# Side-chain replacements at a nanobody interface with SoxS

## The target and its site

The target was the regulatory protein SoxS from Rhodobacterales, and the binder was a 122-residue nanobody.

Target sequence: MLRSRRTLISHIAAIALAGSAGLASAQELTLFMVEQKGCIYCERWHAEVGDAYPKTSEGRAAPLRPIDLRADPPEGVTFARRAVFTPTFILVRDGAEIARLEGYPGEDFFWPLLAEMLTDAGAVLEPGG

Starting nanobody: QVQLVESGGGVVQAGGSLRLSCAASGSIDRIHLMAWYRQAPGNVRRLVAAIGDDGSLINYEDSVRGRFTISRDNAENTVSLQMNSLKPEDTAIYYCNVYARNRETRLLKSSWGQGTQVTVSS

Predicted complex (target, then binder):
Amino acid sequence: MLRSRRTLISHIAAIALAGSAGLASAQELTLFMVEQKGCIYCERWHAEVGDAYPKTSEGRAAPLRPIDLRADPPEGVTFARRAVFTPTFILVRDGAEIARLEGYPGEDFFWPLLAEMLTDAGAVLEPGG
Amino acid sequence: QVQLVESGGGVVQAGGSLRLSCAASGSIDRIHLMAWYRQAPGNVRRLVAAIGDDGSLINYEDSVRGRFTISRDNAENTVSLQMNSLKPEDTAIYYCNVYARNRETRLLKSSWGQGTQVTVSS
């Protein structure tokens, strides 16, 4: 008895596309890390946060892009002002700076502050992490 | 919008003490973090100490741990740094830093003081 041939497949496909469109409303976020050679607190950030960063909700929402202090922003990217010390973390959405964390106050402060910046930018972070 | 006023810097002999203070004013909803940074001549600005909004989370740079104490008065939106057993290498401009949410715009922003000079002579 082969009665249900087409109805289920058509509705599933339409729902999946609508769901994808909703997720596409999230803007692309990038976290620039302004660093330089010999920056002890940049090295500390890499040691304390760096390996974990891409594995977190925060890191998936805003992938890290290192940039040298003396480099210009990439084409199509505008910072509100030049970074003046390292590390400086600059959150960029669609080529424009929307927030920054100047300095590294330690990992226990870095994560909550970044989460506030990301949530303000419309990122949906996983509950509990 | 948020203004920071540092005070308490000056000249002191090695082994002496100073207390820095920084008062935040303006349209403030919440201050998530208050911190002290310092910059010695020819060097980059570096963290000295940071304190969270309820005072329970505190971070110190290794070279000042046990000599410096950060504290925070939320009623006055003031952060202080008690600096004891001062050494010539503590000579720097000390900067107050806060991360505060503005009451009206709702934006979370970093703000910096103008800096206060601390000079420790041998």

The site spanned a strand of SoxS (I98 to E102), the following loop (G103 to G106) and a helix carrying F109, L113, E116, M117 and D120, with Y41 and F85 at its margins. Residues were numbered sequentially along each chain, without an antibody numbering scheme. All structures and changes in binding described here came from computational prediction, and none was measured experimentally.

Every replacement was made in the nanobody. Each variant was built on, and compared with, the best design up to that point, called the working design.

## CDR2 and CDR3 across the helix and strand

The variant L33→V/L57→S/S110→T outperformed the starting nanobody in silico. In CDR1, V33 exchanged contact with target P105 for L113 while staying against F109. In CDR2, S57 still touched target F109 but no longer reached D108. In CDR3, T110 packed against target E102 and hydrogen-bonded to its backbone, while framework Y37 gained a hydrogen bond to the backbone of target Y104. Smaller side chains at 33 and 57 may have let the surfaces settle together, although no replacement was tested alone. This became the working design.

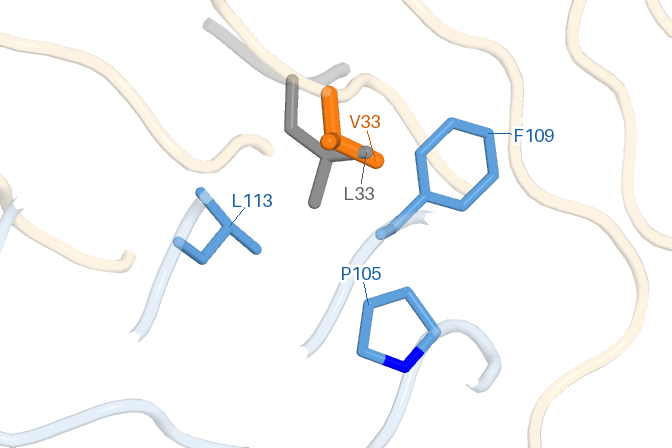
L33→V beside target P105, F109 and L113, with the old side chain in gray, the new one in orange and target residues in blue. Throughout, dashed lines are the polar contacts of just the one model drawn; the text follows the consensus of the predictions, so the two can differ.

With V33→T/S57→R/N59→Y, computed binding went down. T33 kept valine's contacts but set a hydroxyl against the nonpolar target residues F109 and L113, and R57 reached target D108. Y59 remained on target F109 but lacked asparagine's hydrogen bond to the P105 backbone, a plausible cost. Binder R101 also lost its salt bridge to target E116, which binder R30 engaged instead.

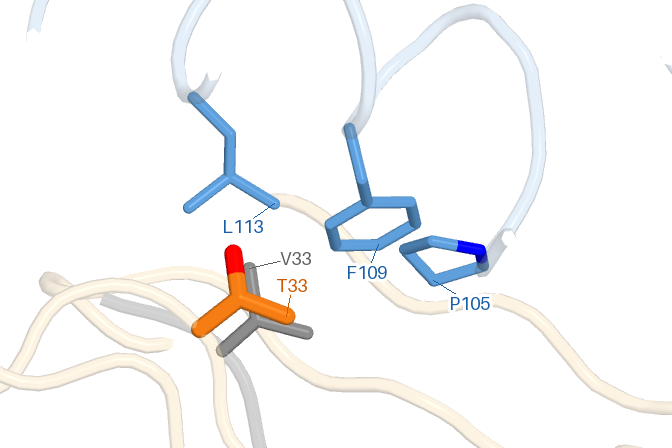
V33→T with target P105, F109 and L113.

I58→P/Y99→W underperformed by a wide margin in silico. Y99, in CDR3, had rested on target P105 and L113 while hydrogen-bonding to the E102 backbone. Tryptophan added contact with target L101 and G103 but gave up that bond. I58 had only grazed the target, yet proline may have distorted CDR2, since neighboring S57 came away from target F109.

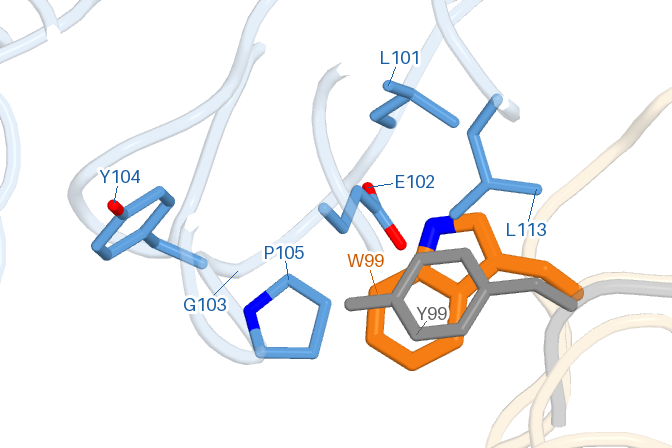
Y99→W with target L101 to P105 and L113.

Computed binding fell sharply for S57→Y/R101→Y/T110→Y. The tyrosines displaced a small residue on target F109, an arginine paired with target E116 and D120, and a threonine bonded to the target strand. Crowding was a possible cause, but the complex could not be modelled with confidence, so the new contacts remained unknown.

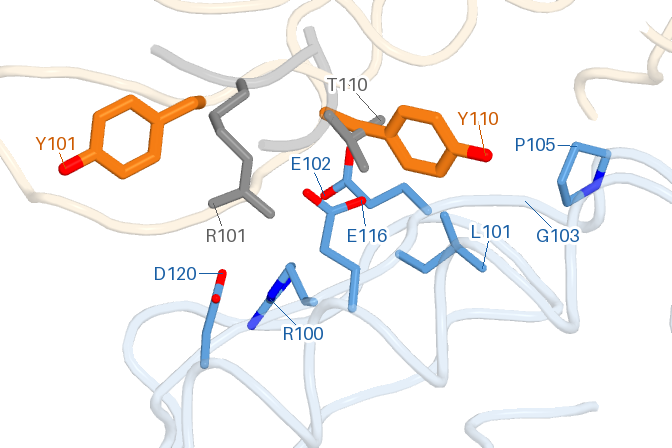
T110→Y and R101→Y with target R100 to G103, P105, E116 and D120.

I58→F/Y99→R/R101→A likewise underperformed severely in silico and gave no reliable binding geometry. It enlarged a peripheral CDR2 residue, put a charge where tyrosine had covered target P105 and L113, and removed the side chain that reached target E116 and D120. Their separate effects could not be resolved.

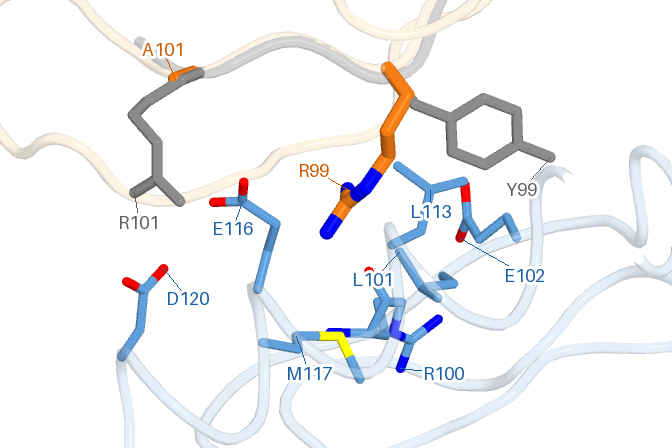
Y99→R and R101→A, laid onto the earlier design's pose, with target R100 to E102, L113, E116, M117 and D120.

For S57→F/Y99→W/R101→N, computed binding dropped steeply. F57 lay against target D108 and F109, while the short, neutral N101 scarcely reached E116 and D120. W99 again spread over more of the target without bonding to the E102 backbone, suggesting that extra ring area was a poor substitute for tyrosine's polar contact.

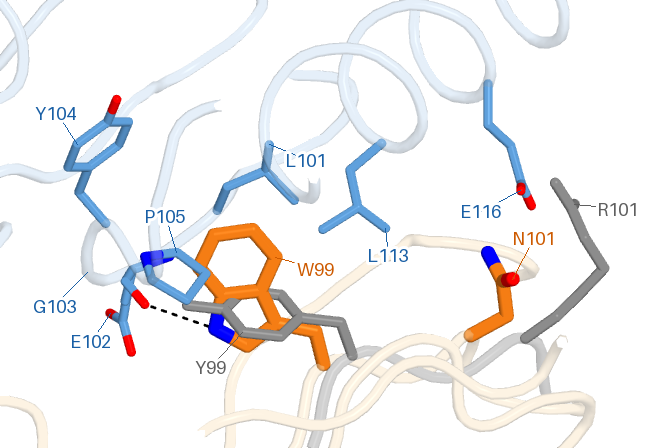
Y99→W and R101→N with target L101 to P105, L113 and E116.

The conservative set I58→V/Y99→F/R101→K underperformed the working design in silico. V58 remained marginal, and K101 preserved the salt bridges to target E116 and D120. F99 still packed on target P105 and L113 but, lacking a hydroxyl, made no hydrogen bond to E102. That loss was the likeliest explanation.

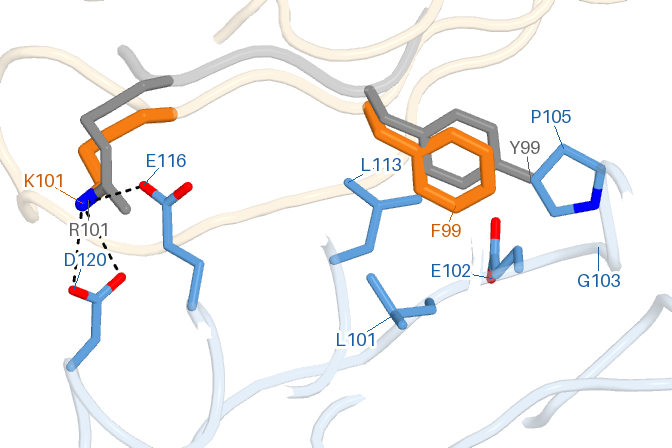
Y99→F and R101→K with target L101 to G103, P105, L113, E116 and D120.

## CDR2 and the outer part of CDR3

S57→R/N59→V/R106→K sent computed binding far down. R57 gained a hydrogen bond to the backbone of target D108, and binder position 106 stayed at the fringe of target D120. V59, however, could not reproduce asparagine's bond to the target P105 backbone, and the bonds from binder Y37 and T110 to the Y104 and E102 backbones also disappeared. The new edge contact apparently did not compensate for weaker anchoring along the strand and loop.

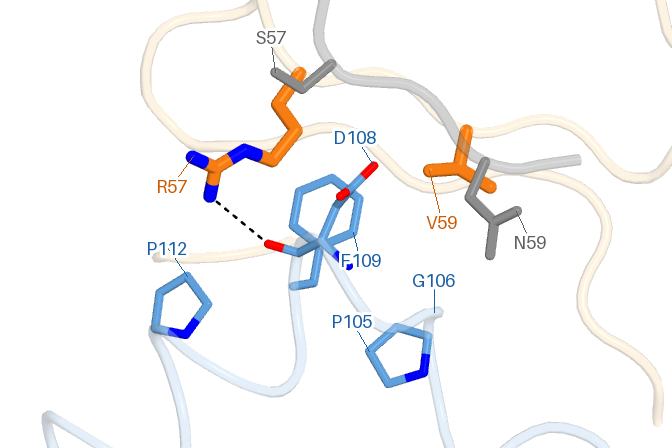
S57→R and N59→V with target P105, G106, D108, F109 and P112.

In silico, G52→M/S57→Q/L108→Y underperformed heavily. The longer CDR2 side chains added contacts, M52 with target F109 and P112, and Q57 with D108. In CDR3, Y108 left the hydrophobic target pair L101 and L113, which leucine had covered, and hydrogen-bonded to E116. Binder Y37 lost its bond to target Y104, hinting that the added bulk had shifted the interface.

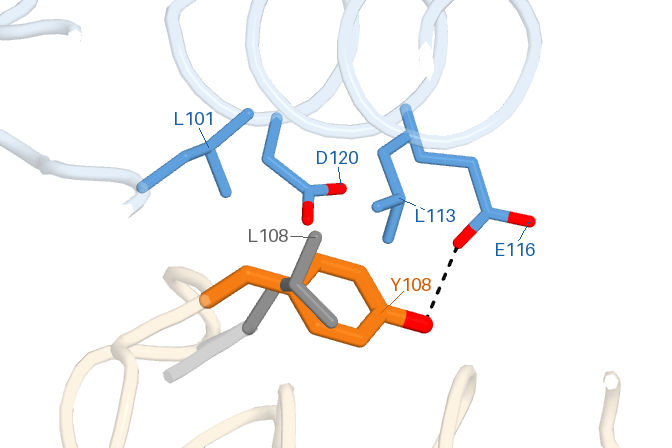
L108→Y with target L101, L113, E116 and D120.

Computed binding went up with D29→Q/I51→V. Position 29, in CDR1, had no persistent contact with SoxS before or after, and position 51, in CDR2, only brushed target F109 in either form. The contacts therefore did not explain the gain, though removing a negative charge may have suited a site with several acidic residues. Both replacements entered the working design.

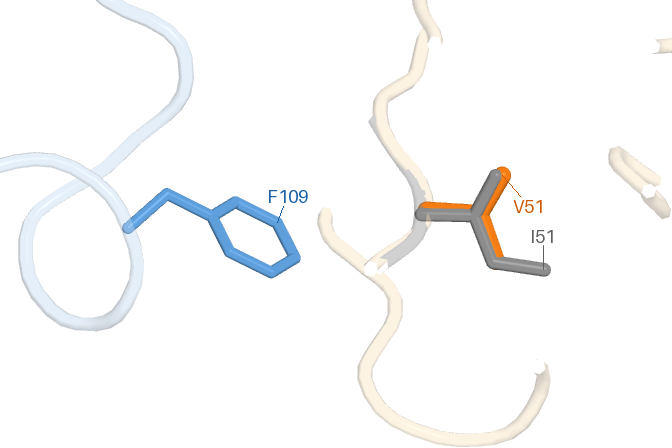
I51→V with target F109.

N59→A/N97→F/L108→F underperformed markedly in silico, and its placement on SoxS was uncertain. Alanine removed the amide that had bonded to the target P105 backbone. Phenylalanines replaced N97, at the edge of target E102, and L108, which had fitted against target L101 and L113. Lost hydrogen bonding and crowding were both plausible, but neither could be confirmed.

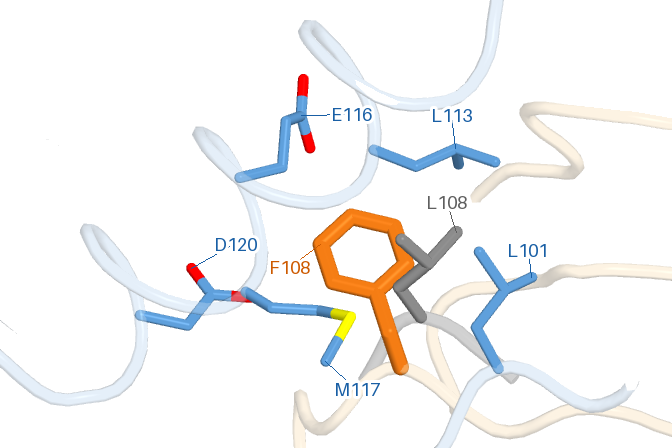
L108→F with target L101, L113, E116, M117 and D120.

## CDR3 along the target strand

A large fall in computed binding followed Y99→V/R101→M/T110→P. Of tyrosine's partners on the target, V99 retained only L113, and M101 hardly met E116 or D120. P110 packed on target R100 and E102, but proline has neither a hydroxyl nor a backbone NH to donate, and the bond to E102 vanished. With binder Y37 also released from target Y104, much of the backbone recognition was gone.

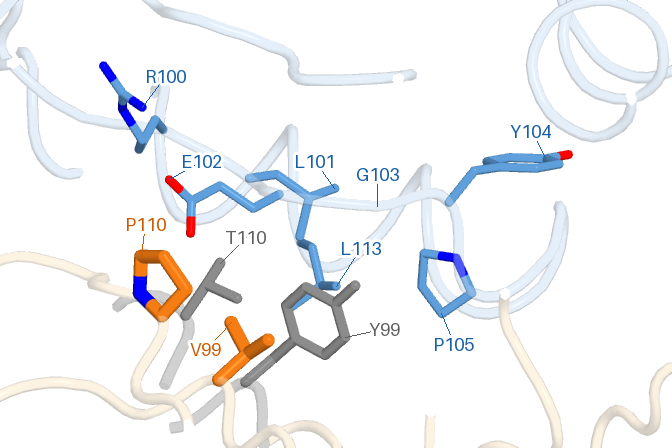
Y99→V and T110→P with target R100 to P105 and L113.

S57→R/I58→V/Y99→F underperformed in silico. R57 again reached target D108, and V58 stayed peripheral. F99 lost target E102 and P105, lying instead on L101, L113 and M117, while binder L108 moved from target L101 and L113 to E116 and M117. T110 gained a backbone hydrogen bond with target R100, but the rearrangement suggested that the tyrosine hydroxyl had helped to position CDR3.

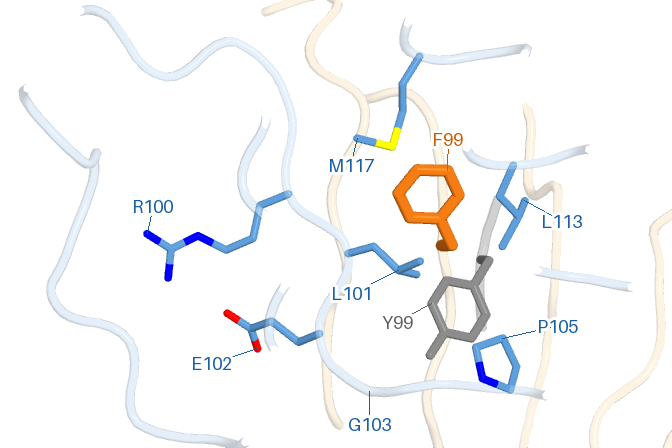
Y99→F with target R100 to G103, P105, L113 and M117.

Computed binding also went down for Y99→M/R106→K. Since binder position 106 made only glancing contact with target D120 in both forms, position 99 was the more probable cause. Flexible methionine packed on target L101, G103, P105 and L113 but did not hydrogen-bond to E102. Binder N97 bonded to that backbone instead, apparently without making up the difference.

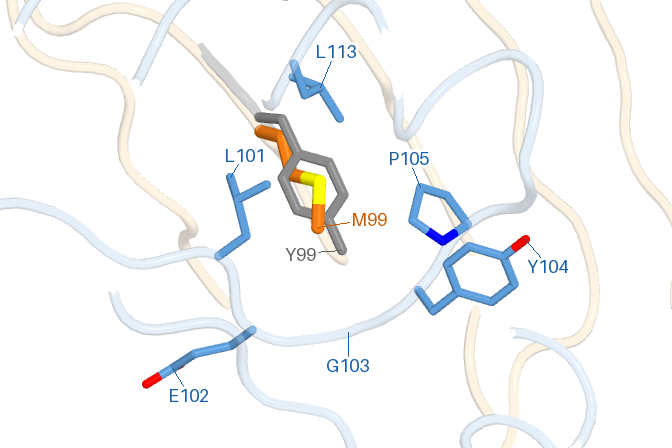
Y99→M with target L101 to P105 and L113.

## CDR1 and CDR3 between the strand and the acidic end of the helix

The variant H32→R/T110→R strongly underperformed the working design in silico. In CDR1, R32 formed a salt bridge with target E116 but gave up histidine's packing on L113. R110 kept the backbone bond to target E102, yet binder Y37 lost target G103 and Y104, and binder E61 lost target Y41. The long, charged side chains may have disturbed the seating of the framework.

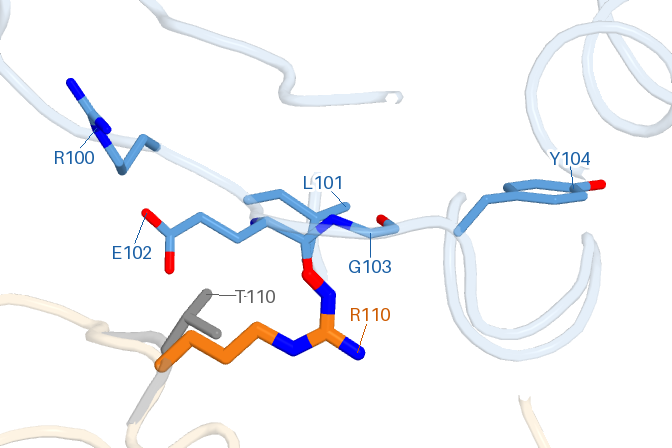
T110→R with target R100 to Y104.

With R101→L/T110→V, computed binding went down substantially. Binder L101 lost arginine's salt bridges and only skimmed target E116. V110, similar to threonine in shape but without its hydroxyl, lost the E102 backbone bond and sat loosely over the target strand. Binder Y99 also stopped packing on target E102, so a weaker hold on the strand may have contributed.

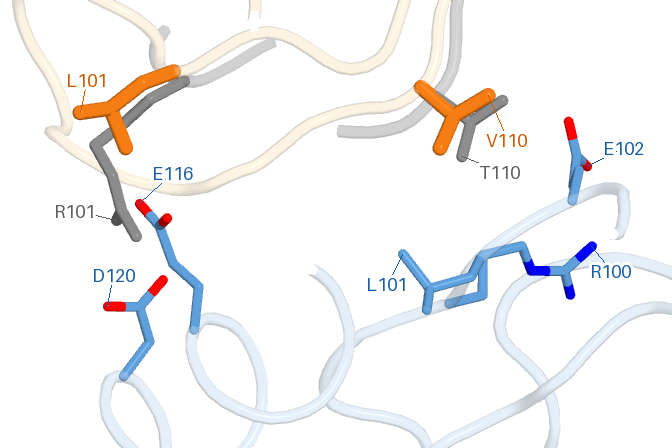
T110→V and R101→L with target R100 to E102, E116 and D120.

H32→L/R101→V/K109→F outperformed the working design in silico. L32 kept histidine's contacts with target L113 and E116 using a more hydrophobic side chain. V101 packed on target E116 in place of arginine's salt bridges, and the binder's new F109 lightly touched target R100. Binder R30 now paired with target E116, while binder L107 and L108 gained target D120 and M117, respectively. The R101 salt bridges were thus dispensable in this combination, perhaps because packing and R30 compensated. All three replacements were carried forward.

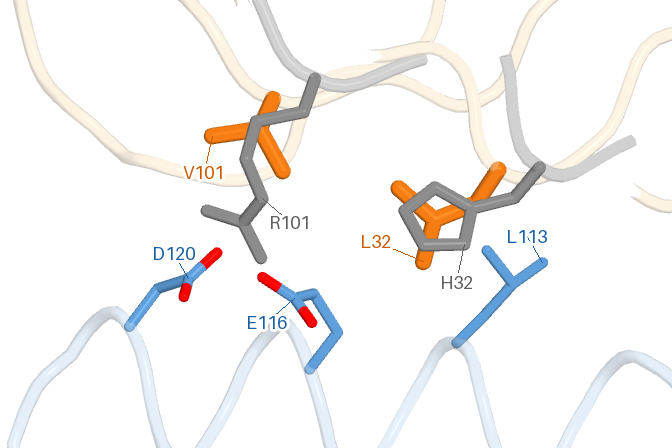
H32→L and R101→V with target L113, E116 and D120.

Computed binding declined with L32→F/R106→Y/F109→Y. F32 touched the same target residues as leucine, L113 and E116, and the tyrosines stayed at the margins of target D120 and R100. However, binder R30 lost its salt bridge to target E116, and binder L107 left target D120. The larger rings may have displaced these neighbors, and the working design was retained.

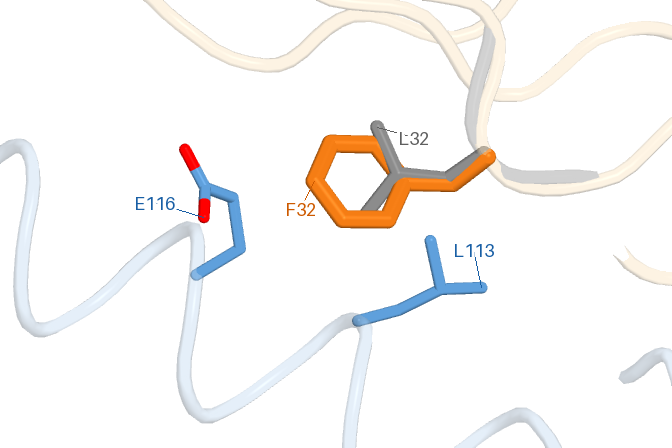
L32→F with target L113 and E116.

## The resulting interface

The best design overall carried D29→Q/H32→L/L33→V/I51→V/L57→S/R101→V/K109→F/S110→T. It far outperformed the starting nanobody in silico, and its interface was predicted with confidence.

Final nanobody: QVQLVESGGGVVQAGGSLRLSCAASGSIQRILVMAWYRQAPGNVRRLVAAVGDDGSSINYEDSVRGRFTISRDNAENTVSLQMNSLKPEDTAIYYCNVYAVNRETRLLFTSWGQGTQVTVSS

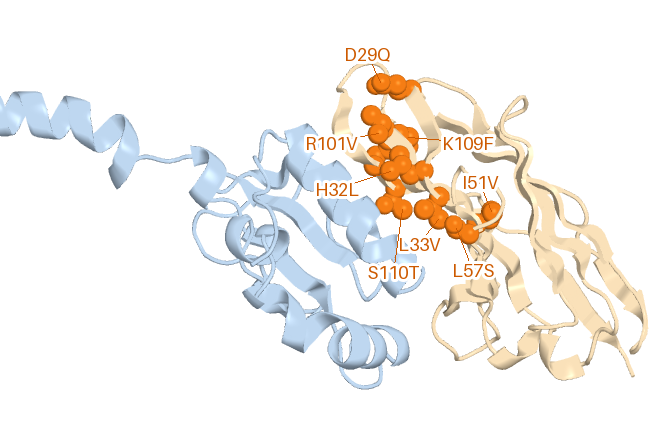
The final complex, with SoxS in pale blue, the nanobody in pale orange and side chains that differ from the start as orange spheres.

Because replacements were always made in groups, the preferences at individual positions remained inferences. Along the target's strand and loop, the predictions favored polar groups able to reach exposed backbone: binder Y99 and T110 at E102, Y37 at Y104, and N59 at P105. Every variant that replaced Y99, T110 or N59 underperformed. Unchanged framework residues bordered this region, with R45 and W112 on target F85, and R46 and L47 on target Y41.

On the helix, the predictions favored modestly sized aliphatic side chains, namely binder L32, V33 and L108, over the hydrophobic surface formed by target F109, L113, M117 and nearby L101. Small residues, A50 and S57, suited the side of target F109. At the acidic end, the preferred arrangement paired binder R30 with target E116 and packed V101 and L107 against E116 and D120, although valine succeeded only alongside L32 and F109 in the binder.

The predictions disfavored large side chains at binder position 57, aromatic rings at 108, and arginine or phenylalanine at 32. Above all, they weighed against trading hydrogen bonds to the target's strand and loop backbone for extra bulk or contacts at the edge of the site.